Substitutions in a nanobody against a bacterial response regulator

The nanobody covers a largely helical surface of its target, a bacterial response regulator. Leucines and other nonpolar residues form a patch there, bordered by charged side chains and a neighboring loop.

Target sequence: MAHILVIDDEPLVRELLKALLESAGHQVTVAADGDAGIAEYRRRPADLVLTDLIMPGKEGIETIRELVQGYPGIKIIAISGGGRLDPHGYLGLAHKLGAARTLAKPFERRELLDTVAELLAE

Starting nanobody: QVQLAESGGGLVQPGGSLRLSCSASGGTFIDYVFGWYRQAPGKQRELVASILDGVEVRTNYADSVKGRFTISRDNVEKRVYLEMNNLKPEDTAVYYCNALNLRGSYWGQGTQVTVSS

Predicted complex (target, then binder):
Amino acid sequence: MAHILVIDDEPLVRELLKALLESAGHQVTVAADGDAGIAEYRRRPADLVLTDLIMPGKEGIETIRELVQGYPGIKIIAISGGGRLDPHGYLGLAHKLGAARTLAKPFERRELLDTVAELLAE
Amino acid sequence: QVQLAESGGGLVQPGGSLRLSCSASGGTFIDYVFGWYRQAPGKQRELVASILDGVEVRTNYADSVKGRFTISRDNVEKRVYLEMNNLKPEDTAVYYCNALNLRGSYWGQGTQVTVSS
Repeated sequence: MAHILVIDDEPLVRELLKALLESAGHQVTVAADGDAGIAEYRRRPADLVLTDLIMPGKEGIETIRELVQGYPGIKIIAISGGGRLDPHGYLGLAHKLGAARTLAKPFERRELLDTVAELLAE
Repeated sequence: QVQLAESGGGLVQPGGSLRLSCSASGGTFIDYVFGWYRQAPGKQRELVASILDGVEVRTNYADSVKGRFTISRDNVEKRVYLEMNNLKPEDTAVYYCNALNLRGSYWGQGTQVTVSS
């Protein structure tokens, strides 16, 4: 059981991810954008952060940068926001900024849950 | 991929009731989380209600509609419903059905709900 923070600007995506992660026995906190996610992490640090990269306002790349600067050792999974973006550019930038894992949409439920479990076990 | 069509909107007096229906075709109905969103003129689109069918059915509602609106789904008929009771002028908006899974997000064309004296 771990505490996971989910950052995504789409309300139904937040509810889907929350339900999936809770069904695996995790405690989930949600945030609608990068600024809210950073504030929530500061208030209650999570064991893992799951963030979408493509968001209006503070984008996921900026969110990752700030979290890694403020919290060395933070565990972050970055999710790609769309199938039309360059996956290599997205993966390379998220990794360079400190994301421990990346997930490109579309992905399966099992892939998400396995990636979370692997990162938590480190 | 799923296609969605909303129906049941219309003009209603304050205090009245409406039932919106969203039919889903294509795709695998049970794989989706469904939501009803609304957008009033000059406002951002907002999630009104959501329903996820897993081991247990999970529903969520916006605070502005709790106790008045009820979302439900019928997996046999492949429909999602929004029962709207005690309607207020503030509920006037275009209502959209949304289906979401890990592979994508799909929207209907919307149905107008107008609450006017």

Residues are numbered sequentially along each chain, not by an antibody scheme. All structures and binding outcomes here are computed predictions, and experiments might show otherwise.

At the start, binder residues V33 in CDR1, L52 in CDR2, and N98, L100 and L102 in CDR3 cover the patch formed by target L12, V13, L16, A19 and L20. Binder R58 and R103 form salt bridges with target E22 and E108, respectively. Each trial modifies the baseline, the best design so far.

Trial 1. L100Q replaces a CDR3 leucine that rests against target L12, V13 and L16. The variant is predicted to bind more tightly and becomes the baseline. Glutamine keeps the L12 and V13 contacts but leaves L16. Binder L47 gains target L12 as binder N98 loses it, and binder L102 loses target L20. These contacts do not readily explain the gain.

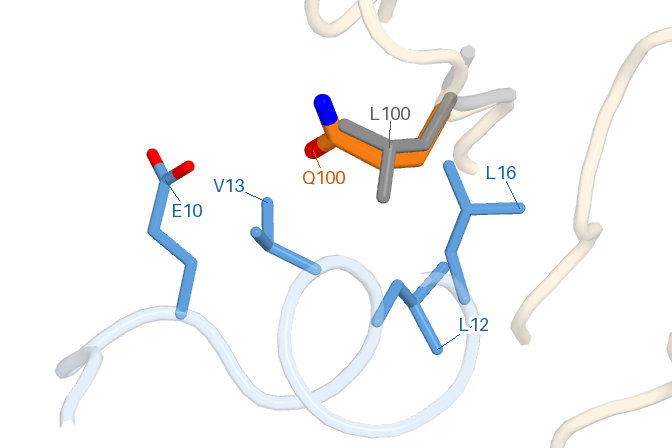
L100Q near target E10, L12, V13 and L16, with the old side chain gray, the new one orange and target residues blue. Only one of the repeated predictions is pictured each time, with dashes for its possible hydrogen bonds; some don't hold up in repeat predictions, and the text doesn't count them.

Trial 2. G54L adds a side chain at a CDR2 position with no steady target contact. Predicted affinity improves, and the substitution is kept. The leucine lies against target A19 and L20, while binder L102 regains target L20. Covering more of the nonpolar helix face probably accounts for the benefit.

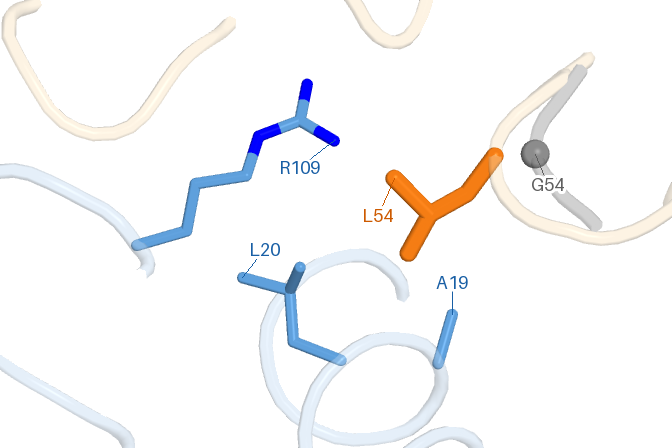
G54L beside target A19, L20 and R109.

Trial 3. V55T/N98V/L102T changes two residues that only graze target S23 and L12, respectively, and a leucine touching target L16, L20, F107 and R109. With these substitutions, the binder likely ranks above the baseline, and all three carry forward. T55 remains peripheral, V98 settles against target L12, and T102 hydrogen-bonds to the target F107 backbone while still touching F107 and R109. Binder D31 adds a backbone hydrogen bond to target R109, and binder N60 packs against target E15. Threonine's hydroxyl plausibly suits the loop's backbone, though its share of the gain is not isolated.

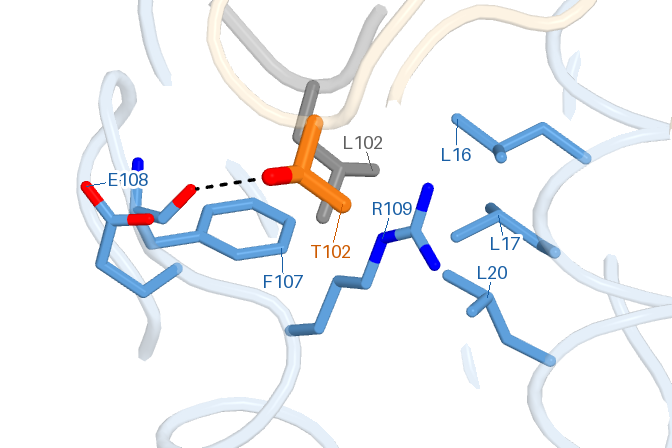
L102T among target L16, L20, F107 and R109.

Trial 4. R103K alters a CDR3 arginine that leans on target P106 and pairs with E108. The modelled interface is about as favorable as before, so the baseline stays. Lysine preserves both interactions, suggesting that either cation serves, although binder N60 loses its packing against target E15.

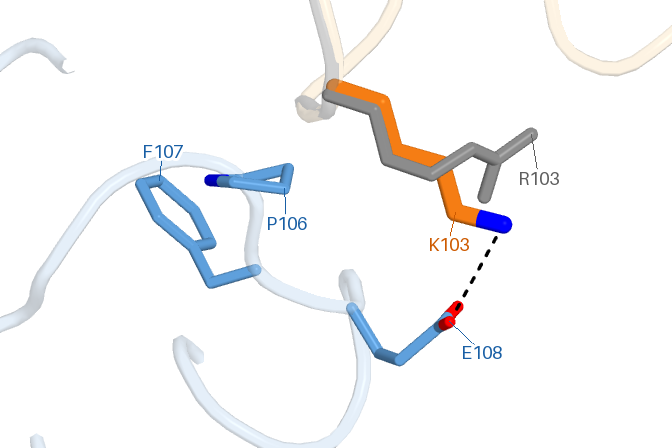
R103K beside target P106, F107 and E108.

Trial 5. R103M removes the charge from the same partner of target P106 and E108. Once it is introduced, the binder is predicted to be neither tighter nor weaker, and arginine stays. Methionine still touches P106, but the salt bridge goes, as does binder D31's backbone hydrogen bond to target R109. The bridge may be worth little because water competes for these charges.

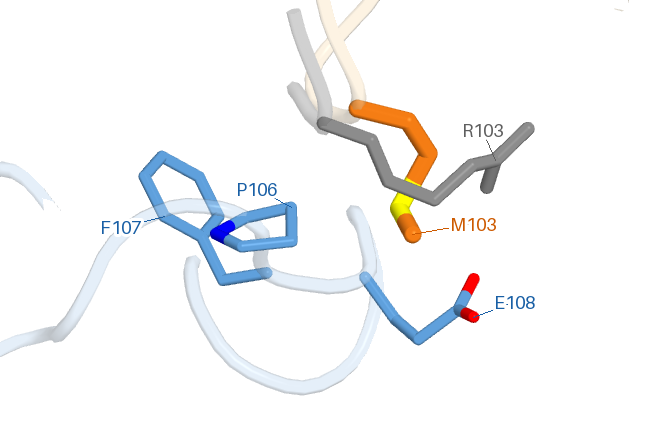
R103M beside target P106, F107 and E108.

Trial 6. G35I/R58M replaces a CDR1 glycine that skims target L12 and the CDR2 arginine that touches target A19 and pairs with E22. This variant is predicted to be a far weaker binder and is dropped. It has no reliable modelled placement, so its contacts cannot be read. Crowding at position 35 or loss of the charge pair could be responsible.

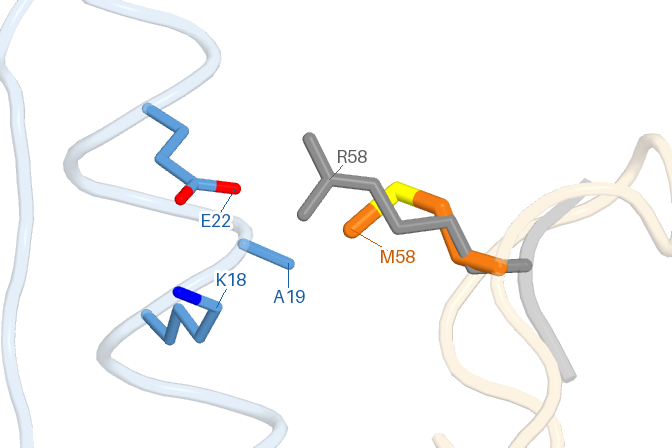
R58M overlaid on the baseline pose, near target K18, A19 and E22.

Trial 7. T102N exchanges the CDR3 threonine that bonds to the target F107 backbone and nestles against F107 and R109. The variant is expected to bind far less tightly, so threonine remains. Asparagine keeps the hydrogen bond but loses both packing contacts. The site apparently needs a close fit as well as a polar group, and threonine's compact, branched shape offers one.

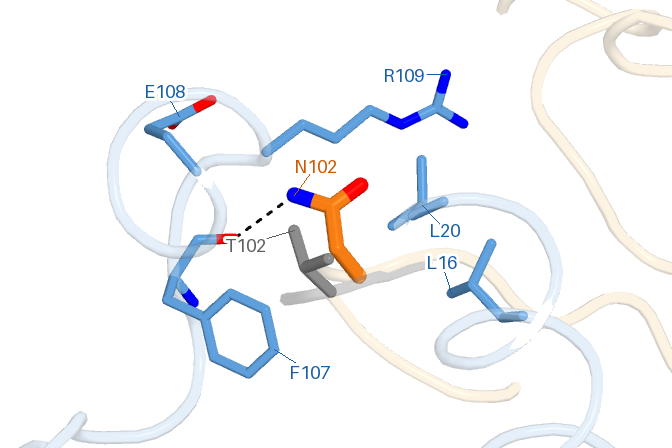
T102N near target F107, E108 and R109.

Trial 8. D31N/R58H/T102I changes the CDR1 residue bonded to target R109, the arginine paired with target E22, and the threonine bonded to target F107. Computed affinity declines sharply, and the baseline stands. No dependable pose emerges. Histidine is usually uncharged and isoleucine has no hydroxyl, so lost polar interactions are plausible causes, but their effects cannot be separated.

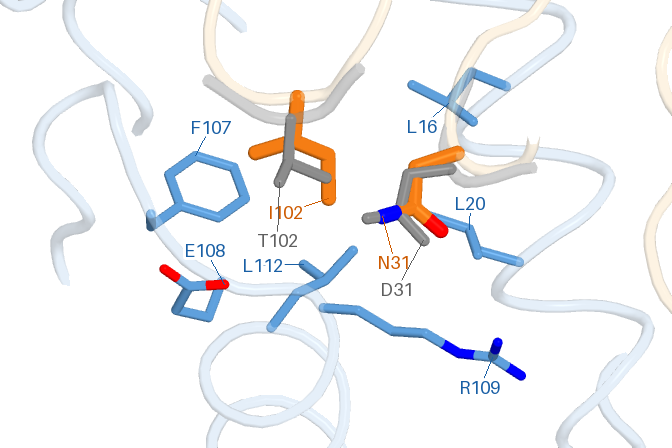
T102I and D31N with target L16, L20, F107 and R109.

Trial 9. Q100L/T102I makes two CDR3 residues nonpolar, one touching target L12 and V13, the other target F107 and R109. With this pair, the binder likely ranks far below the baseline, and neither is kept. L100 regains target L16, while I102 touches target F107 and E108 without the hydrogen bond. Binder D31 also loses its bond to target R109. Extra hydrophobic surface seems a poor replacement for these polar groups.

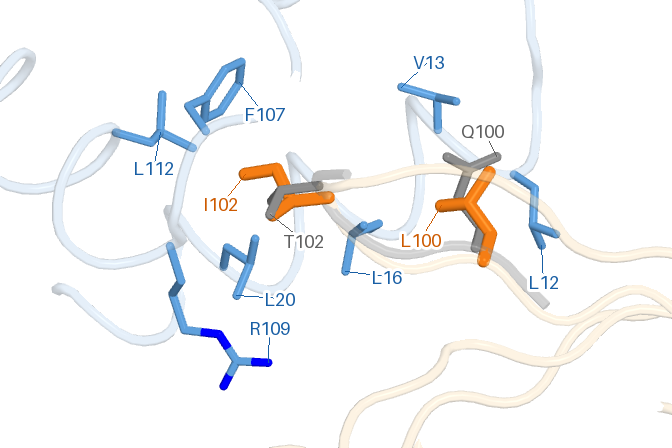
T102I and Q100L with target L12, V13, L16, F107 and R109.

Trial 10. V33I/L52F enlarges a CDR1 valine on target L12 and L16 and a CDR2 leucine on target A19. The modelled interface is more favorable, making this the new baseline. I33 additionally reaches target E15, and F52 spans target L16, A19 and L20. Binder Y37, in the framework, gains a hydrogen bond to the target L12 backbone, and binder L54 reaches target S23. Together, the larger side chains probably fill space along the helix.

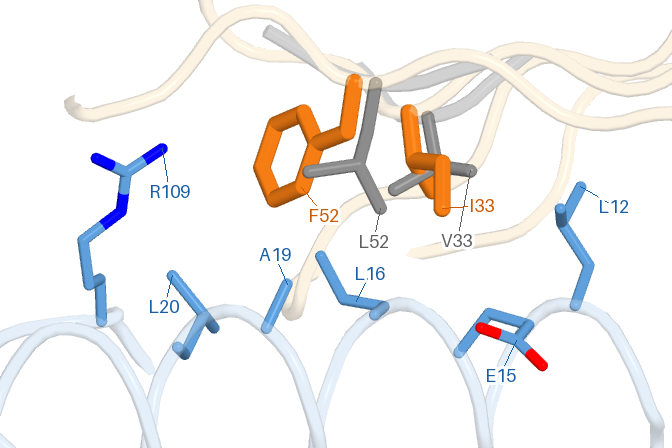
V33I and L52F against target L12, E15, L16, A19 and L20.

Trial 11. I33R/S50M/N101S replaces the isoleucine on target L12, E15 and L16, a serine brushing L12 and E15, and an asparagine brushing L16. The resulting variant is predicted to be much the weaker binder and is discarded. Its position on the target is uncertain. Burying arginine among leucines could be costly, although the other substitutions may contribute.

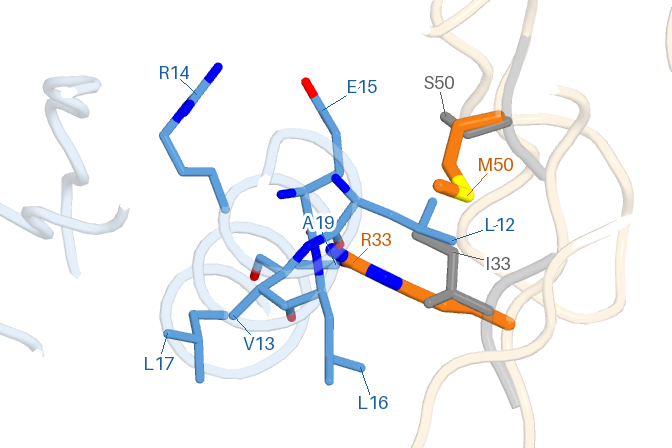
I33R and S50M overlaid on the baseline pose, near target L12, E15 and L16.

Trial 12. F52I/L54G/T102L alters the CDR2 pair covering target L16, A19, L20 and S23, plus the threonine now bonded to the backbones of target F107 and R109. The variant is predicted to bind less tightly and is set aside. I52 touches only A19, and G54 makes no lasting contact. L102 touches target L16, L20 and F107 through R109 but lacks the hydrogen bonds. A baseline salt bridge between binder D31 and target R109 also disappears. Reduced CDR2 coverage and lost polar bonds may both matter.

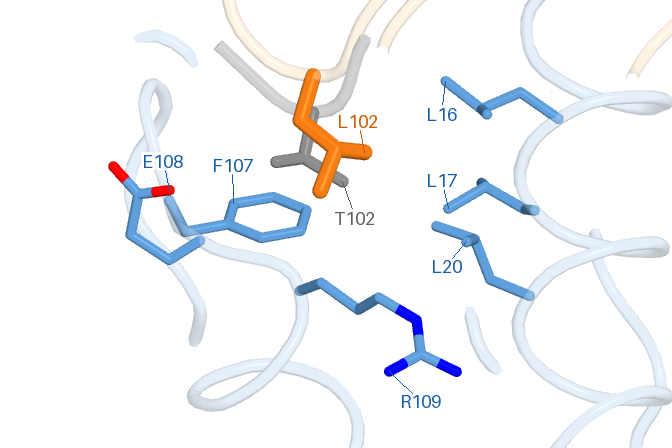
T102L among target L16, L20, F107, E108 and R109.

Trial 13. L54I shifts the branch point of the side chain lying on target A19, L20 and S23. Predicted affinity is essentially unchanged, so leucine stays. Isoleucine loses A19 but holds L20 and S23, suggesting that this edge tolerates some variation in nonpolar shape.

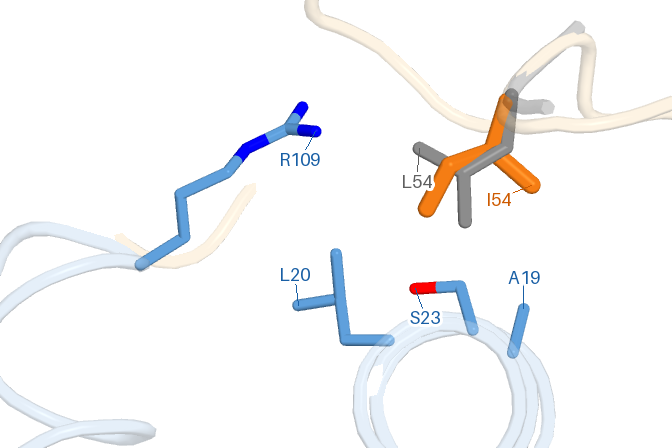
L54I beside target A19, L20 and S23.

Trial 14. N101I replaces a CDR3 asparagine in only glancing contact with target L16. Once it is introduced, the binder is expected to be weaker, and the baseline holds. Isoleucine makes no firmer contact, while binder D31 loses its salt bridge to target R109. The effect may be indirect, through the shape of the binder's loops.

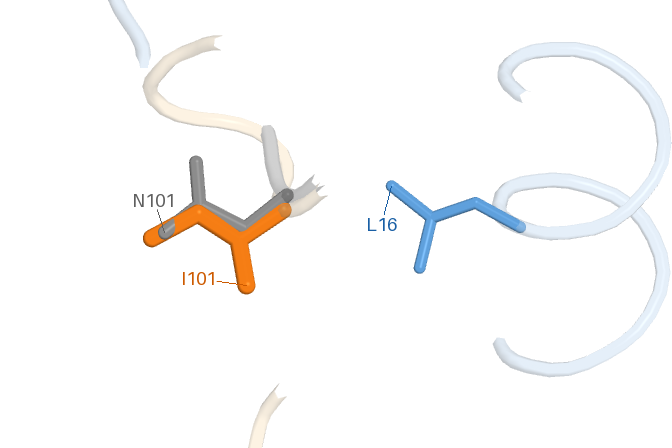
N101I near target L16.

Trial 15. I33F/T55L enlarges the residue on target L12, E15 and L16 and one that grazes target S23. The modelled interface is less favorable, and the pair is dropped. F33 touches target L16 and L20, leaving L12 and E15, and L55 meets S23. Binder S50 gains a hydrogen bond to target E15, and binder Q100 reaches target L16. However, binder F52 and L54 lose target L20 and S23, respectively, and binder D31 loses its salt bridge. The added bulk seems to displace useful neighbors.

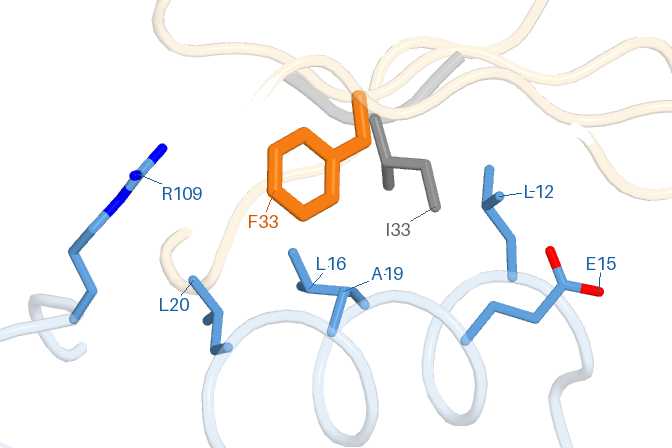
I33F with target L12, E15, L16 and L20.

Trial 16. Q100W puts a large aromatic group where glutamine touches target L12 and V13. This variant is predicted to be by far the weaker binder, so glutamine stays. Tryptophan keeps both contacts and adds target E10, but binder D31 loses its bridge to target R109. Accommodating the rings may disturb the wider interface.

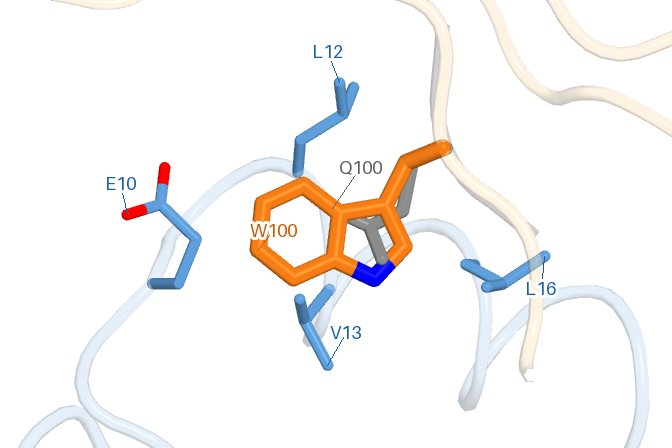
Q100W near target E10, L12, V13 and L16.

The best design comes from trial 10 and carries V33I/L52F/G54L/V55T/N98V/L100Q/L102T. It is predicted to bind far better than the start, with a confidently modelled interface.

Final nanobody: QVQLAESGGGLVQPGGSLRLSCSASGGTFIDYIFGWYRQAPGKQRELVASIFDLTEVRTNYADSVKGRFTISRDNVEKRVYLEMNNLKPEDTAVYYCVAQNTRGSYWGQGTQVTVSS

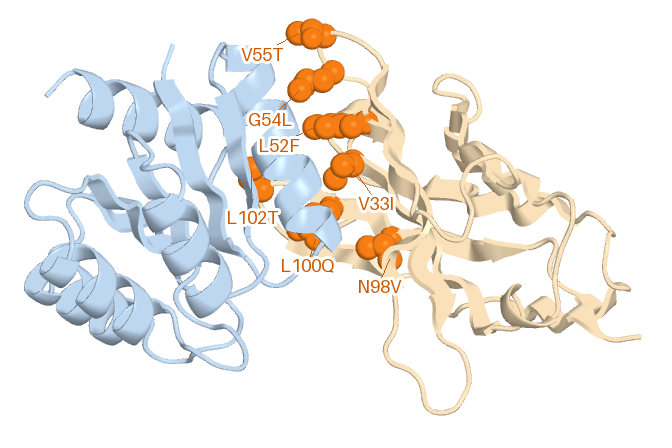
The final complex, with the target pale blue, the binder pale orange and side chains that differ from the start as orange spheres.

The predictions favor a well-fitted nonpolar cover for the target helix from L12 to S23, supplied by binder I33, F52, V98 and leucine or isoleucine at 54. At binder position 100 they prefer glutamine to leucine or tryptophan. At 102 they favor threonine, which both packs and hydrogen-bonds at target F107 and R109. Around this core, binder D31, R45 and R58 pair with target R109, E10 and E22, respectively, while framework Y37, L47 and N60 meet the target's P11, L12 and E15 region. Charge at binder position 103 appears optional.

The predictions argue against replacing binder T102 or putting isoleucine at 101. Less certainly, because these substitutions come in combinations, they also disfavor arginine or phenylalanine at 33, bulk at 35 and removal of R58.